The target is a nitroreductase family deazaflavin-dependent oxidoreductase from Actinomycetes.

Target sequence: MFDGTRARRSPSPMARTRWHPPERFFNAANRLVRPLLRSRLHPLVSGRLMLLTYEGAKSGRTFAIPVAYYRPAPGEVWAFGARTGWMSNFRNRRTVRLRLRGREVRAEATAVEDREEVARLLEELVQRKGPGAIRDPFVGFPRDRHPTHEEAVAAADRVRIARFHLSAKR

Starting minibinder: GEEEAAEFLERFRSEFRRVAREYLEEIREKAASGEELSEEEAELLEIQAGMSEEEFIEYLVEKAMRYFQSLIYAVAEALEES

Predicted starting complex, target first:
Amino acid sequence: MFDGTRARRSPSPMARTRWHPPERFFNAANRLVRPLLRSRLHPLVSGRLMLLTYEGAKSGRTFAIPVAYYRPAPGEVWAFGARTGWMSNFRNRRTVRLRLRGREVRAEATAVEDREEVARLLEELVQRKGPGAIRDPFVGFPRDRHPTHEEAVAAADRVRIARFHLSAKR
Amino acid sequence: GEEEAAEFLERFRSEFRRVAREYLEEIREKAASGEELSEEEAELLEIQAGMSEEEFIEYLVEKAMRYFQSLIYAVAEALEES
Repeated sequence: MFDGTRARRSPSPMARTRWHPPERFFNAANRLVRPLLRSRLHPLVSGRLMLLTYEGAKSGRTFAIPVAYYRPAPGEVWAFGARTGWMSNFRNRRTVRLRLRGREVRAEATAVEDREEVARLLEELVQRKGPGAIRDPFVGFPRDRHPTHEEAVAAADRVRIARFHLSAKR
Repeated sequence: GEEEAAEFLERFRSEFRRVAREYLEEIREKAASGEELSEEEAELLEIQAGMSEEEFIEYLVEKAMRYFQSLIYAVAEALEES
């Protein structure tokens, strides 16, 4: 029966667990951002990024990546990302280092991978902080009203959340 | 403002598009010369074969935009607010 064979694209190879851009993509991103870091915008850009330092779950290598962050509650920081890539390193709870606003702090990191939980957390953040709190374009929430539950579920198909619980001490 | 943020996002997409084309061309040149492709390179050629080149370039650009979303979002927000 022909309709039982959908227009078959093989399951996307990018539906595999991860894609890591080749170095040339990192170089392009750096070339675009570096002039802004040397401009009058430096304080605003630097204040929205933290440096996440962690050990790769498989390789044991140390990685340090800049990520945007959100503060849903005291002592708690979130970052959004794709299901693949750096997020996959936090399926199990792990200690990481964060450099936030010029200070280093240790944190316990865990990725939230369950889509229903991601949707709930996204809704919770907007409930706490108001419409427009989440400006990540891949979450895609309206800025002038609360998202609907359907919008949160759709966003949870596109993003995952890394939760960081900050240590009270160094 | 908003105009600066939109211009920056377009510059990001444009640079990623250029880089994606270079990457695809590099993989194709390796294949044509008989150089051994990595497993990932070979899989990317299979994906590209299932769509037009322009569709494939945009596919890679969107994957890159997603990979760097934290960085891109932070810069765009700063530009909107400046």

Every structure and outcome here is a computational prediction, and nothing has been measured in the lab.

## Round 1: A20I, I47T, Y73E

The A20I/I47T/Y73E variant is predicted to bind far worse than the starting design, which remains the template. In the template, binder A20 (helix 1) lies against target F25, binder I47 (helix 2) grazes target P13 and M14, and binder Y73 (helix 3) rests on target P137. The variant has no reliable placement on the target, so its contacts cannot show which mutation is responsible.

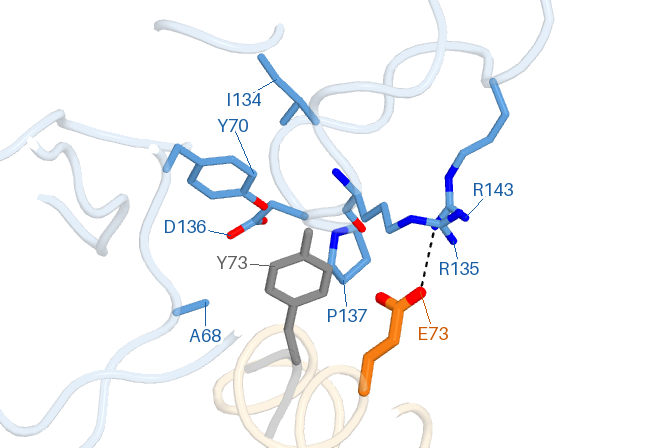
Binder Y73E near target R135, D136 and P137, with the old side chain gray, the new one orange and target residues blue. Each close-up shows one of several predicted models, with close polar atoms joined by dashes; the discussion ignores those that don't recur across predictions.

## Round 2: E15P, A20F, S82A

Consider E15P, A20F and S82A: predicted affinity is greatly lowered, and again no dependable complex emerges. Binder E15 normally pairs with target R31 and touches target L32, while the terminal S82 only brushes target L41. Proline could disrupt helix 1, and phenylalanine at 20 could crowd target F25, but the effects cannot be separated.

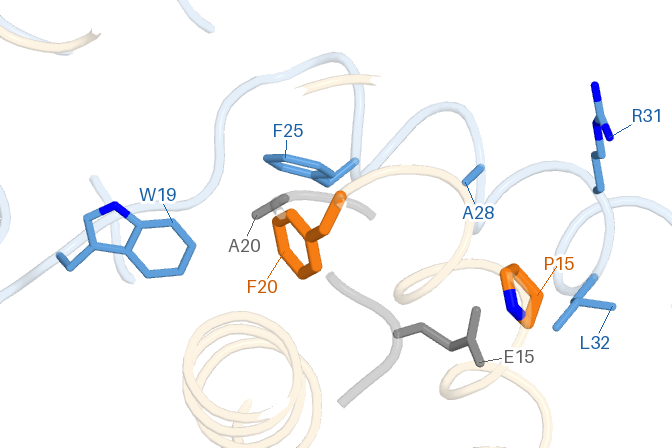
Binder A20F and E15P with target F25, A28, R31 and L32.

## Round 3: A64M, S70L, L79W

In the A64M/S70L/L79W variant, the modelled interaction is much weakened. All three mutations enlarge side chains on helix 3. M64 adds target P21 to alanine's contacts with target W19 and F25. L70 gives up serine's hydrogen bond to the target F80 backbone and meets target D136 and P137, while W79 moves from target L41 to L44. The binder shifts and its E22 loses a salt bridge to target R24, suggesting that this face cannot absorb so much bulk at once.

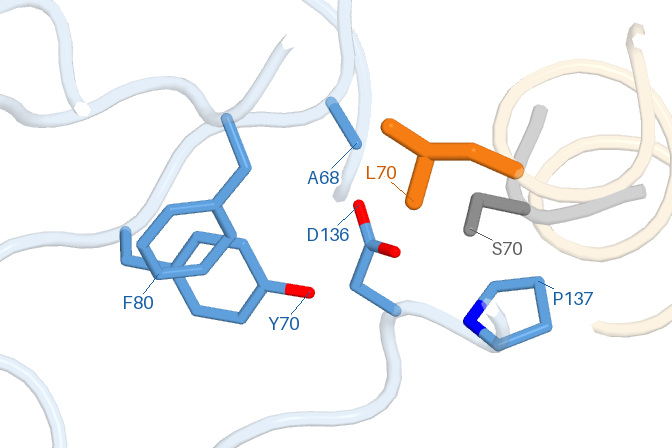
Binder S70L with target A68, F80, D136 and P137, the old binder overlaid on the new pose.

## Round 4: A20R, Y73F, E81K

For the A20R/Y73F/E81K variant, predicted affinity falls sharply, with no trustworthy pose. Y73F removes only a hydroxyl from the ring beside target P137. E81K puts a positive charge where glutamate pairs with target R48 and R135, which could be repulsive. Every variant so far with a large residue at binder position 20 has lost its pose, hinting at limited room, though other mutations always accompany it.

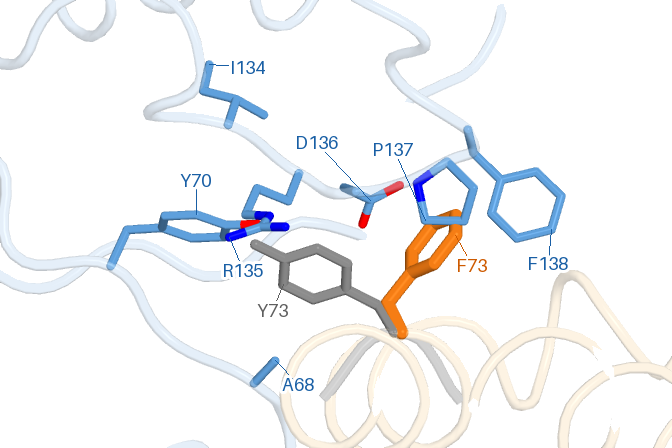
Binder Y73F near target R135, D136 and P137, the variant overlaid on the earlier design's pose.

## Round 5: I47F, Y67F, Y73E

With I47F, Y67F and Y73E in place, the binder roughly matches the template in predicted binding, and the mutations are not kept. F47 reaches target S12. F67 loses tyrosine's hydrogen bond to target H20 but keeps ring contacts with target H20, P21 and F26, so the hydroxyl appears dispensable. E73 trades target P137 for a hydrogen bond to target Y70, at the price of sitting near the like-charged target D136. Gains and losses may cancel, but Y73E alone seems unlikely to explain round 1.

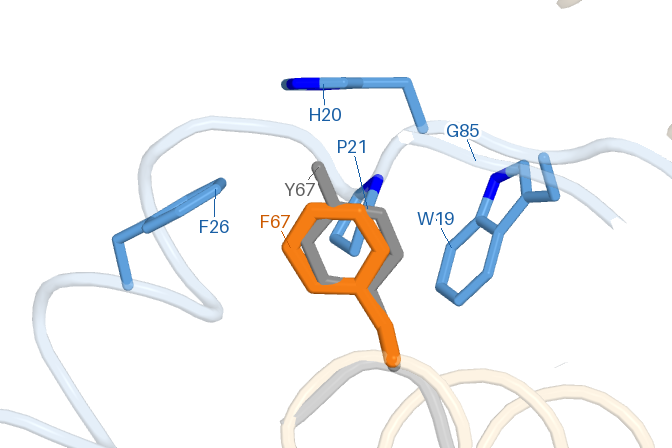
Binder Y67F with target H20, P21, F26 and G85.

## Round 6: E4M, A20S, Q69R

The E4M/A20S/Q69R variant is predicted to bind far better and becomes the template. Binder E4 has no stable contact, whereas M4 reaches target L44, a suitable nonpolar partner. S20 stays small and only skims target F25. R69 gives up glutamine's hydrogen bond to target D136 and lies along target P137 and F138. Binder S70 now hydrogen-bonds to that aspartate, and binder V75 gains target L49. Added nonpolar contact is a plausible cause, but no single mutation can take the credit.

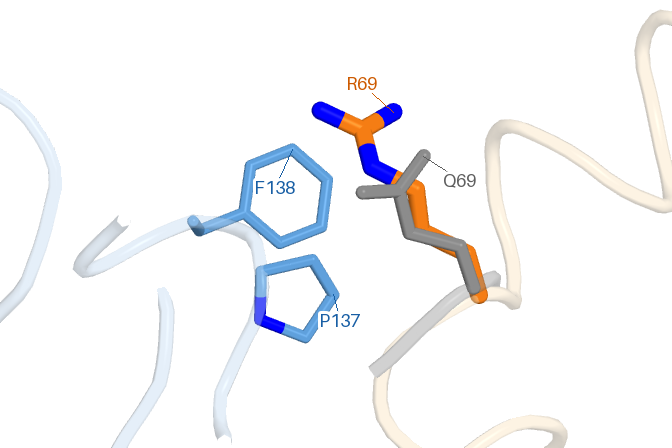
Binder Q69R with target P137 and F138, the old binder overlaid on the new pose.

## Round 7: E36P

Consider E36P: predicted affinity is raised, and the mutation joins the template. Position 36 lies in the loop between binder helices 1 and 2, and neither residue makes lasting contact with the target. The contacts therefore do not explain the gain. Proline may stiffen the loop and help hold the helices in place.

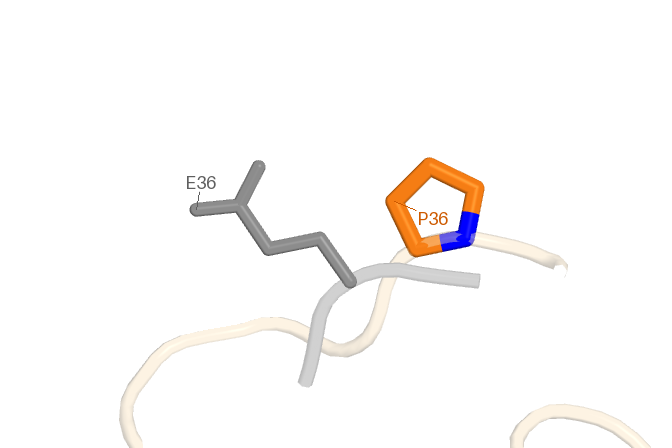
Binder E36P, with no target residue close enough to be drawn.

## Round 8: K63W

In the K63W variant, the predicted interaction is weakened. Lysine on helix 3 lies against target W19; tryptophan keeps that contact and adds target M14. However, binder A64 loses target W19, and binder E40 loses its hydrogen bond to the target H20 backbone. The larger ring seems to disturb the fit around this target loop, outweighing even a new salt bridge between binder E43 and target R16.

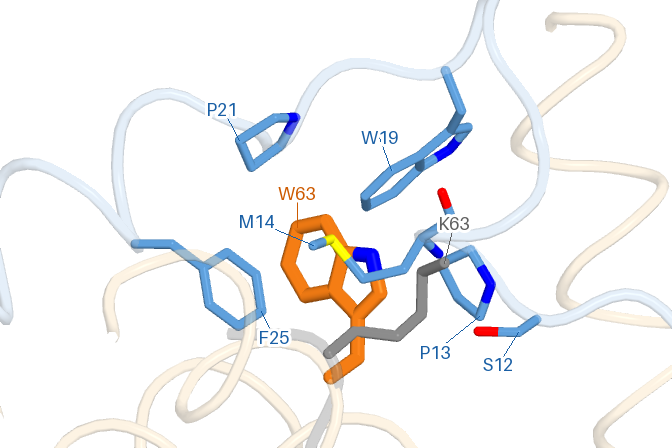
Binder K63W with target P13, M14, W19 and P21.

## Round 9: F12M, E40D, E43Y

For the F12M/E40D/E43Y variant, computed affinity falls steeply. Binder F12 covers target A29, L32 and V33, and methionine no longer reaches the valine. On helix 2, the shorter D40 still touches target W19 but loses glutamate's hydrogen bonds to that residue and the target H20 backbone. Y43 loses a marginal contact with target R8. Reduced nonpolar coverage and lost hydrogen bonds could both contribute.

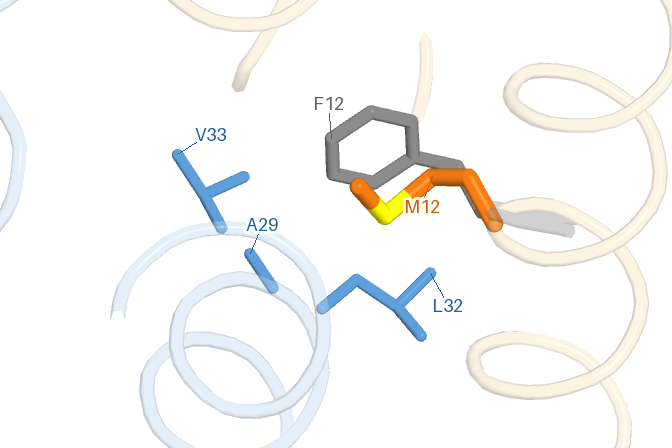
Binder F12M with target A29, L32 and V33.

## Round 10: A74E

With A74E in place, the binder is predicted to underperform the template by a wide margin. Alanine on helix 3 sits against target L49. Glutamate keeps that contact and forms salt bridges with target R48 and R135, but its neighbours pay: binder Y73 loses target P137, V75 loses target L49, and E77 loses its bridge to target R135. A larger, charged side chain probably fits poorly in this nonpolar spot and competes for an arginine that already has a partner.

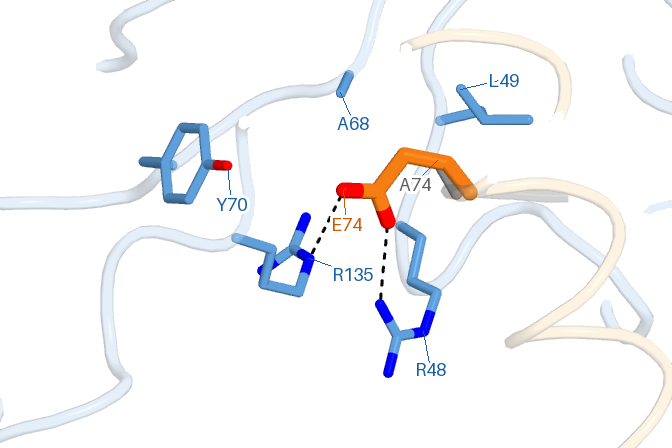
Binder A74E with target R48, L49, A68 and R135.

## Round 11: E81L

The E81L variant is predicted to bind worse. Glutamate near the end of helix 3 forms a salt bridge with target R48, while leucine finds no consistent partner. As the only mutation here, it supports keeping an acid at this basic edge of the site.

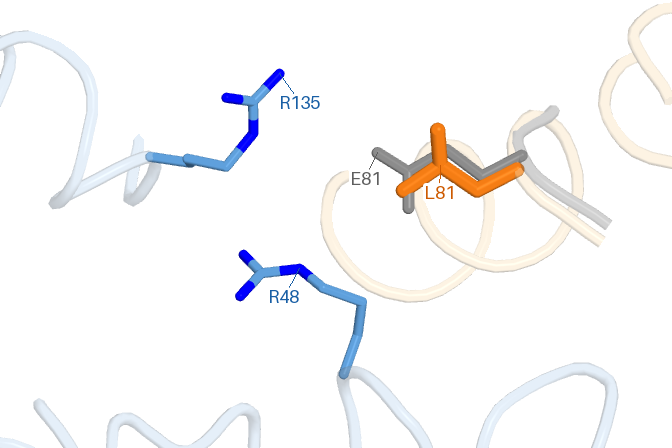
Binder E81L with target R48 and R135.

## Round 12: K63I

Consider K63I: modelled affinity is greatly lowered. Isoleucine still touches target W19, but binder A64 loses that tryptophan, as in round 8, and binder M4 loses target L44. New contacts, including binder L44 with target W19, do not compensate. Lysine's flexible, unbranched chain may fit beside the tryptophan better than either hydrophobic replacement, though the contacts do not fully explain the size of the drop.

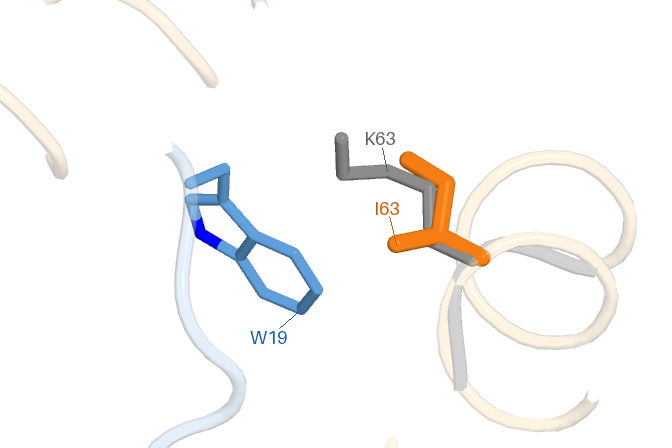
Binder K63I with target W19.

## Round 13: A64G

In the A64G variant, the computed interaction is weakened. Alanine's methyl group nestles against target W19 and F25, whereas glycine scarcely reaches either. Binder Y23 also loses target F25. The methyl probably fills a small space between the rings, and glycine may additionally loosen helix 3.

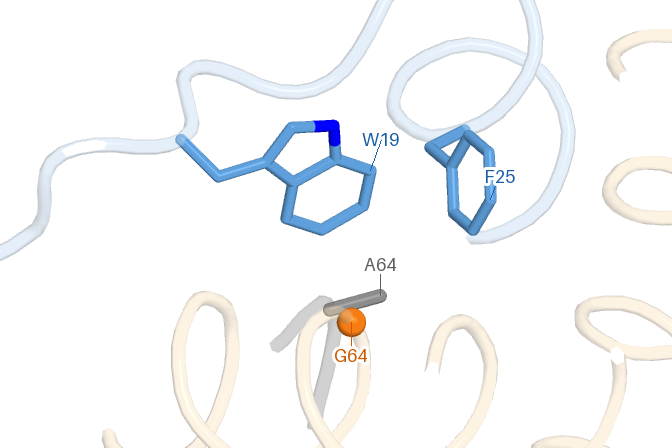
Binder A64G with target W19 and F25.

## Round 14: K63E, Y67E, F68M

For the K63E/Y67E/F68M variant, expected affinity falls a long way. E63 retains target W19, but E67 keeps only target P21 and loses F26. M68 holds target F25 and F26 while losing phenylalanine's contacts with target P21 and A29. Compared with the tolerated Y67F of round 5, this suggests that rings suit this proline and aromatic patch, although the charge reversal at 63 may share the blame.

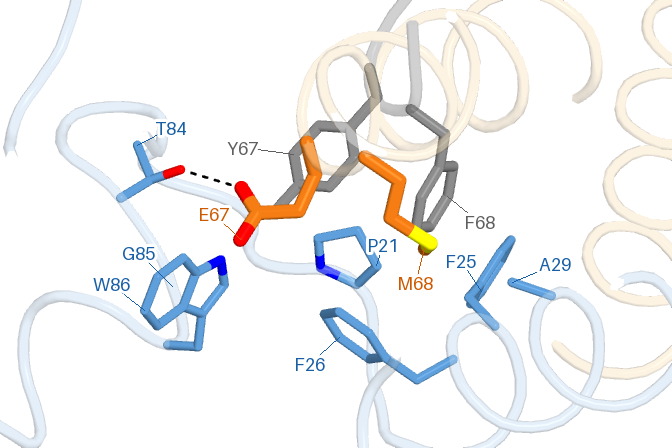
Binder Y67E and F68M with target P21, F25, F26 and A29.

## Round 15: E40K, A78G, E81M

With E40K, A78G and E81M in place, predicted binding falls far short of the template. K40 touches target W19 but, like aspartate earlier, lacks glutamate's hydrogen bonds. G78 loses alanine's contacts with target V45 and R48, and M81 loses the salt bridge to target R48. Each removes an interaction, and round 11 suggests that the lost bridge accounts for part of the decline.

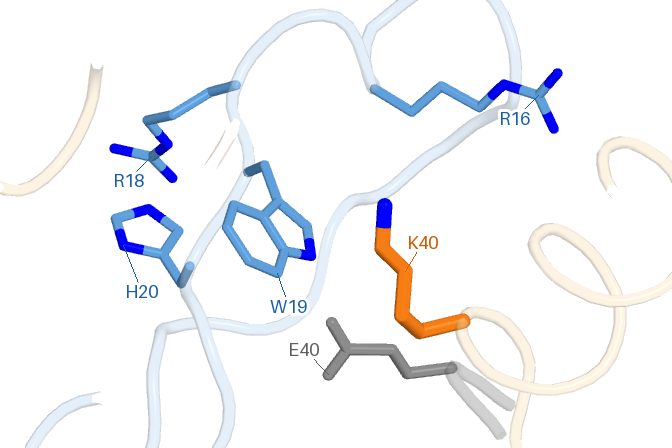
Binder E40K with target R16, R18, W19 and H20.

## Round 16: S70E

The S70E variant is predicted to bind far worse. Serine on helix 3 hydrogen-bonds to target D136; glutamate loses that bond and puts a negative charge beside the aspartate. Farther away, binder M4 loses target L44 and binder L79 loses target V45. Repulsion is a likely cause, and size may matter too, since leucine here was part of the poorly performing round 3 variant.

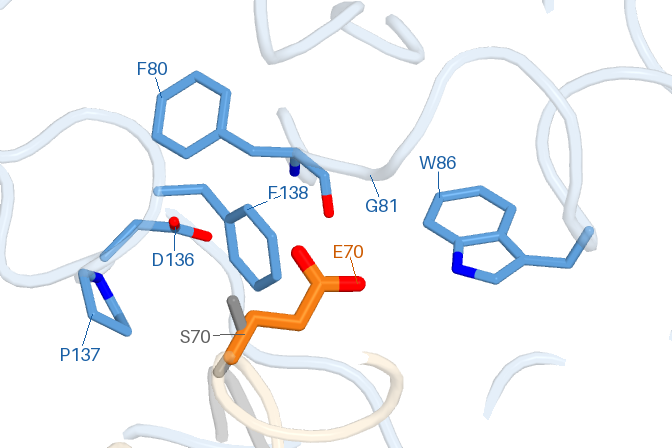
Binder S70E with target F80, W86, D136 and P137.

## Round 17: E15V, S20N, E43Q

Consider E15V, S20N and E43Q: predicted affinity is greatly lowered. Locally little changes, as V15 still touches target L32, N20 skims target F25 as serine does, and Q43 loses only a faint contact with target R8. Yet the binder shifts, its F12 leaving target A29 and V33 and its M4 leaving target L44. Valine and asparagine both favor helices less than many residues do and may unsettle helix 1, but the cause is not isolated.

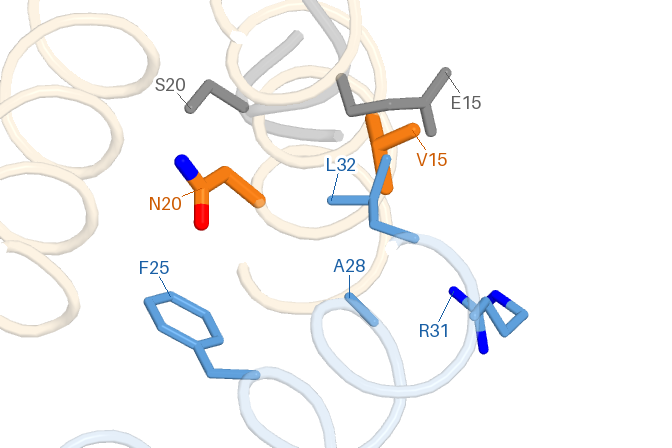
Binder E15V and S20N with target F25, A28, R31 and L32.

## What the predictions favor

The best design is the round 7 template, carrying E4M, A20S, E36P and Q69R. It is predicted to bind far better than the start, with a confidently modelled interface.

Final sequence: GEEMAAEFLERFRSEFRRVSREYLEEIREKAASGEPLSEEEAELLEIQAGMSEEEFIEYLVEKAMRYFRSLIYAVAEALEES

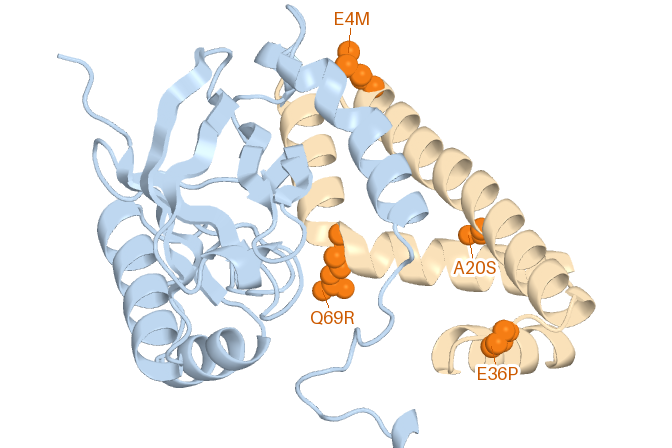
The final complex, with the target pale blue, the binder pale orange and side chains that differ from the start as orange spheres.

The predictions favor broad nonpolar coverage from binder helices 1 and 3. Binder F8, F12 and F16 cover the target helix from F25 to L36, and the rings of binder Y67 and F68 meet target P21 and F26. Binder L71, V75 and L79 continue across target V33, L44, V45 and L49, with M4 also reaching target L44. Several of these positions are never mutated, so their support is structural only.

Close-fitting positions favor small side chains: alanine at binder 64, 74 and 78, serine at 70 for target D136, and probably serine or alanine at 20. Around target W19, the preferred partners are a flexible lysine at binder 63 and a hydrogen-bonding glutamate at 40. Binder R69 lies along target P137 and F138, and proline is favored at loop position 36.

Acids suit the edges, where binder E22 and E26 pair with target R24, E46 with target R9, E77 with target R135 and R143, and E81 with target R48. The predictions argue against acids at binder 70 or 74, glycine at 64, tryptophan or isoleucine at 63, and removing the charge at 81. They also caution against adding contacts at the expense of neighbouring ones, since even new salt bridges can accompany weaker predicted binding.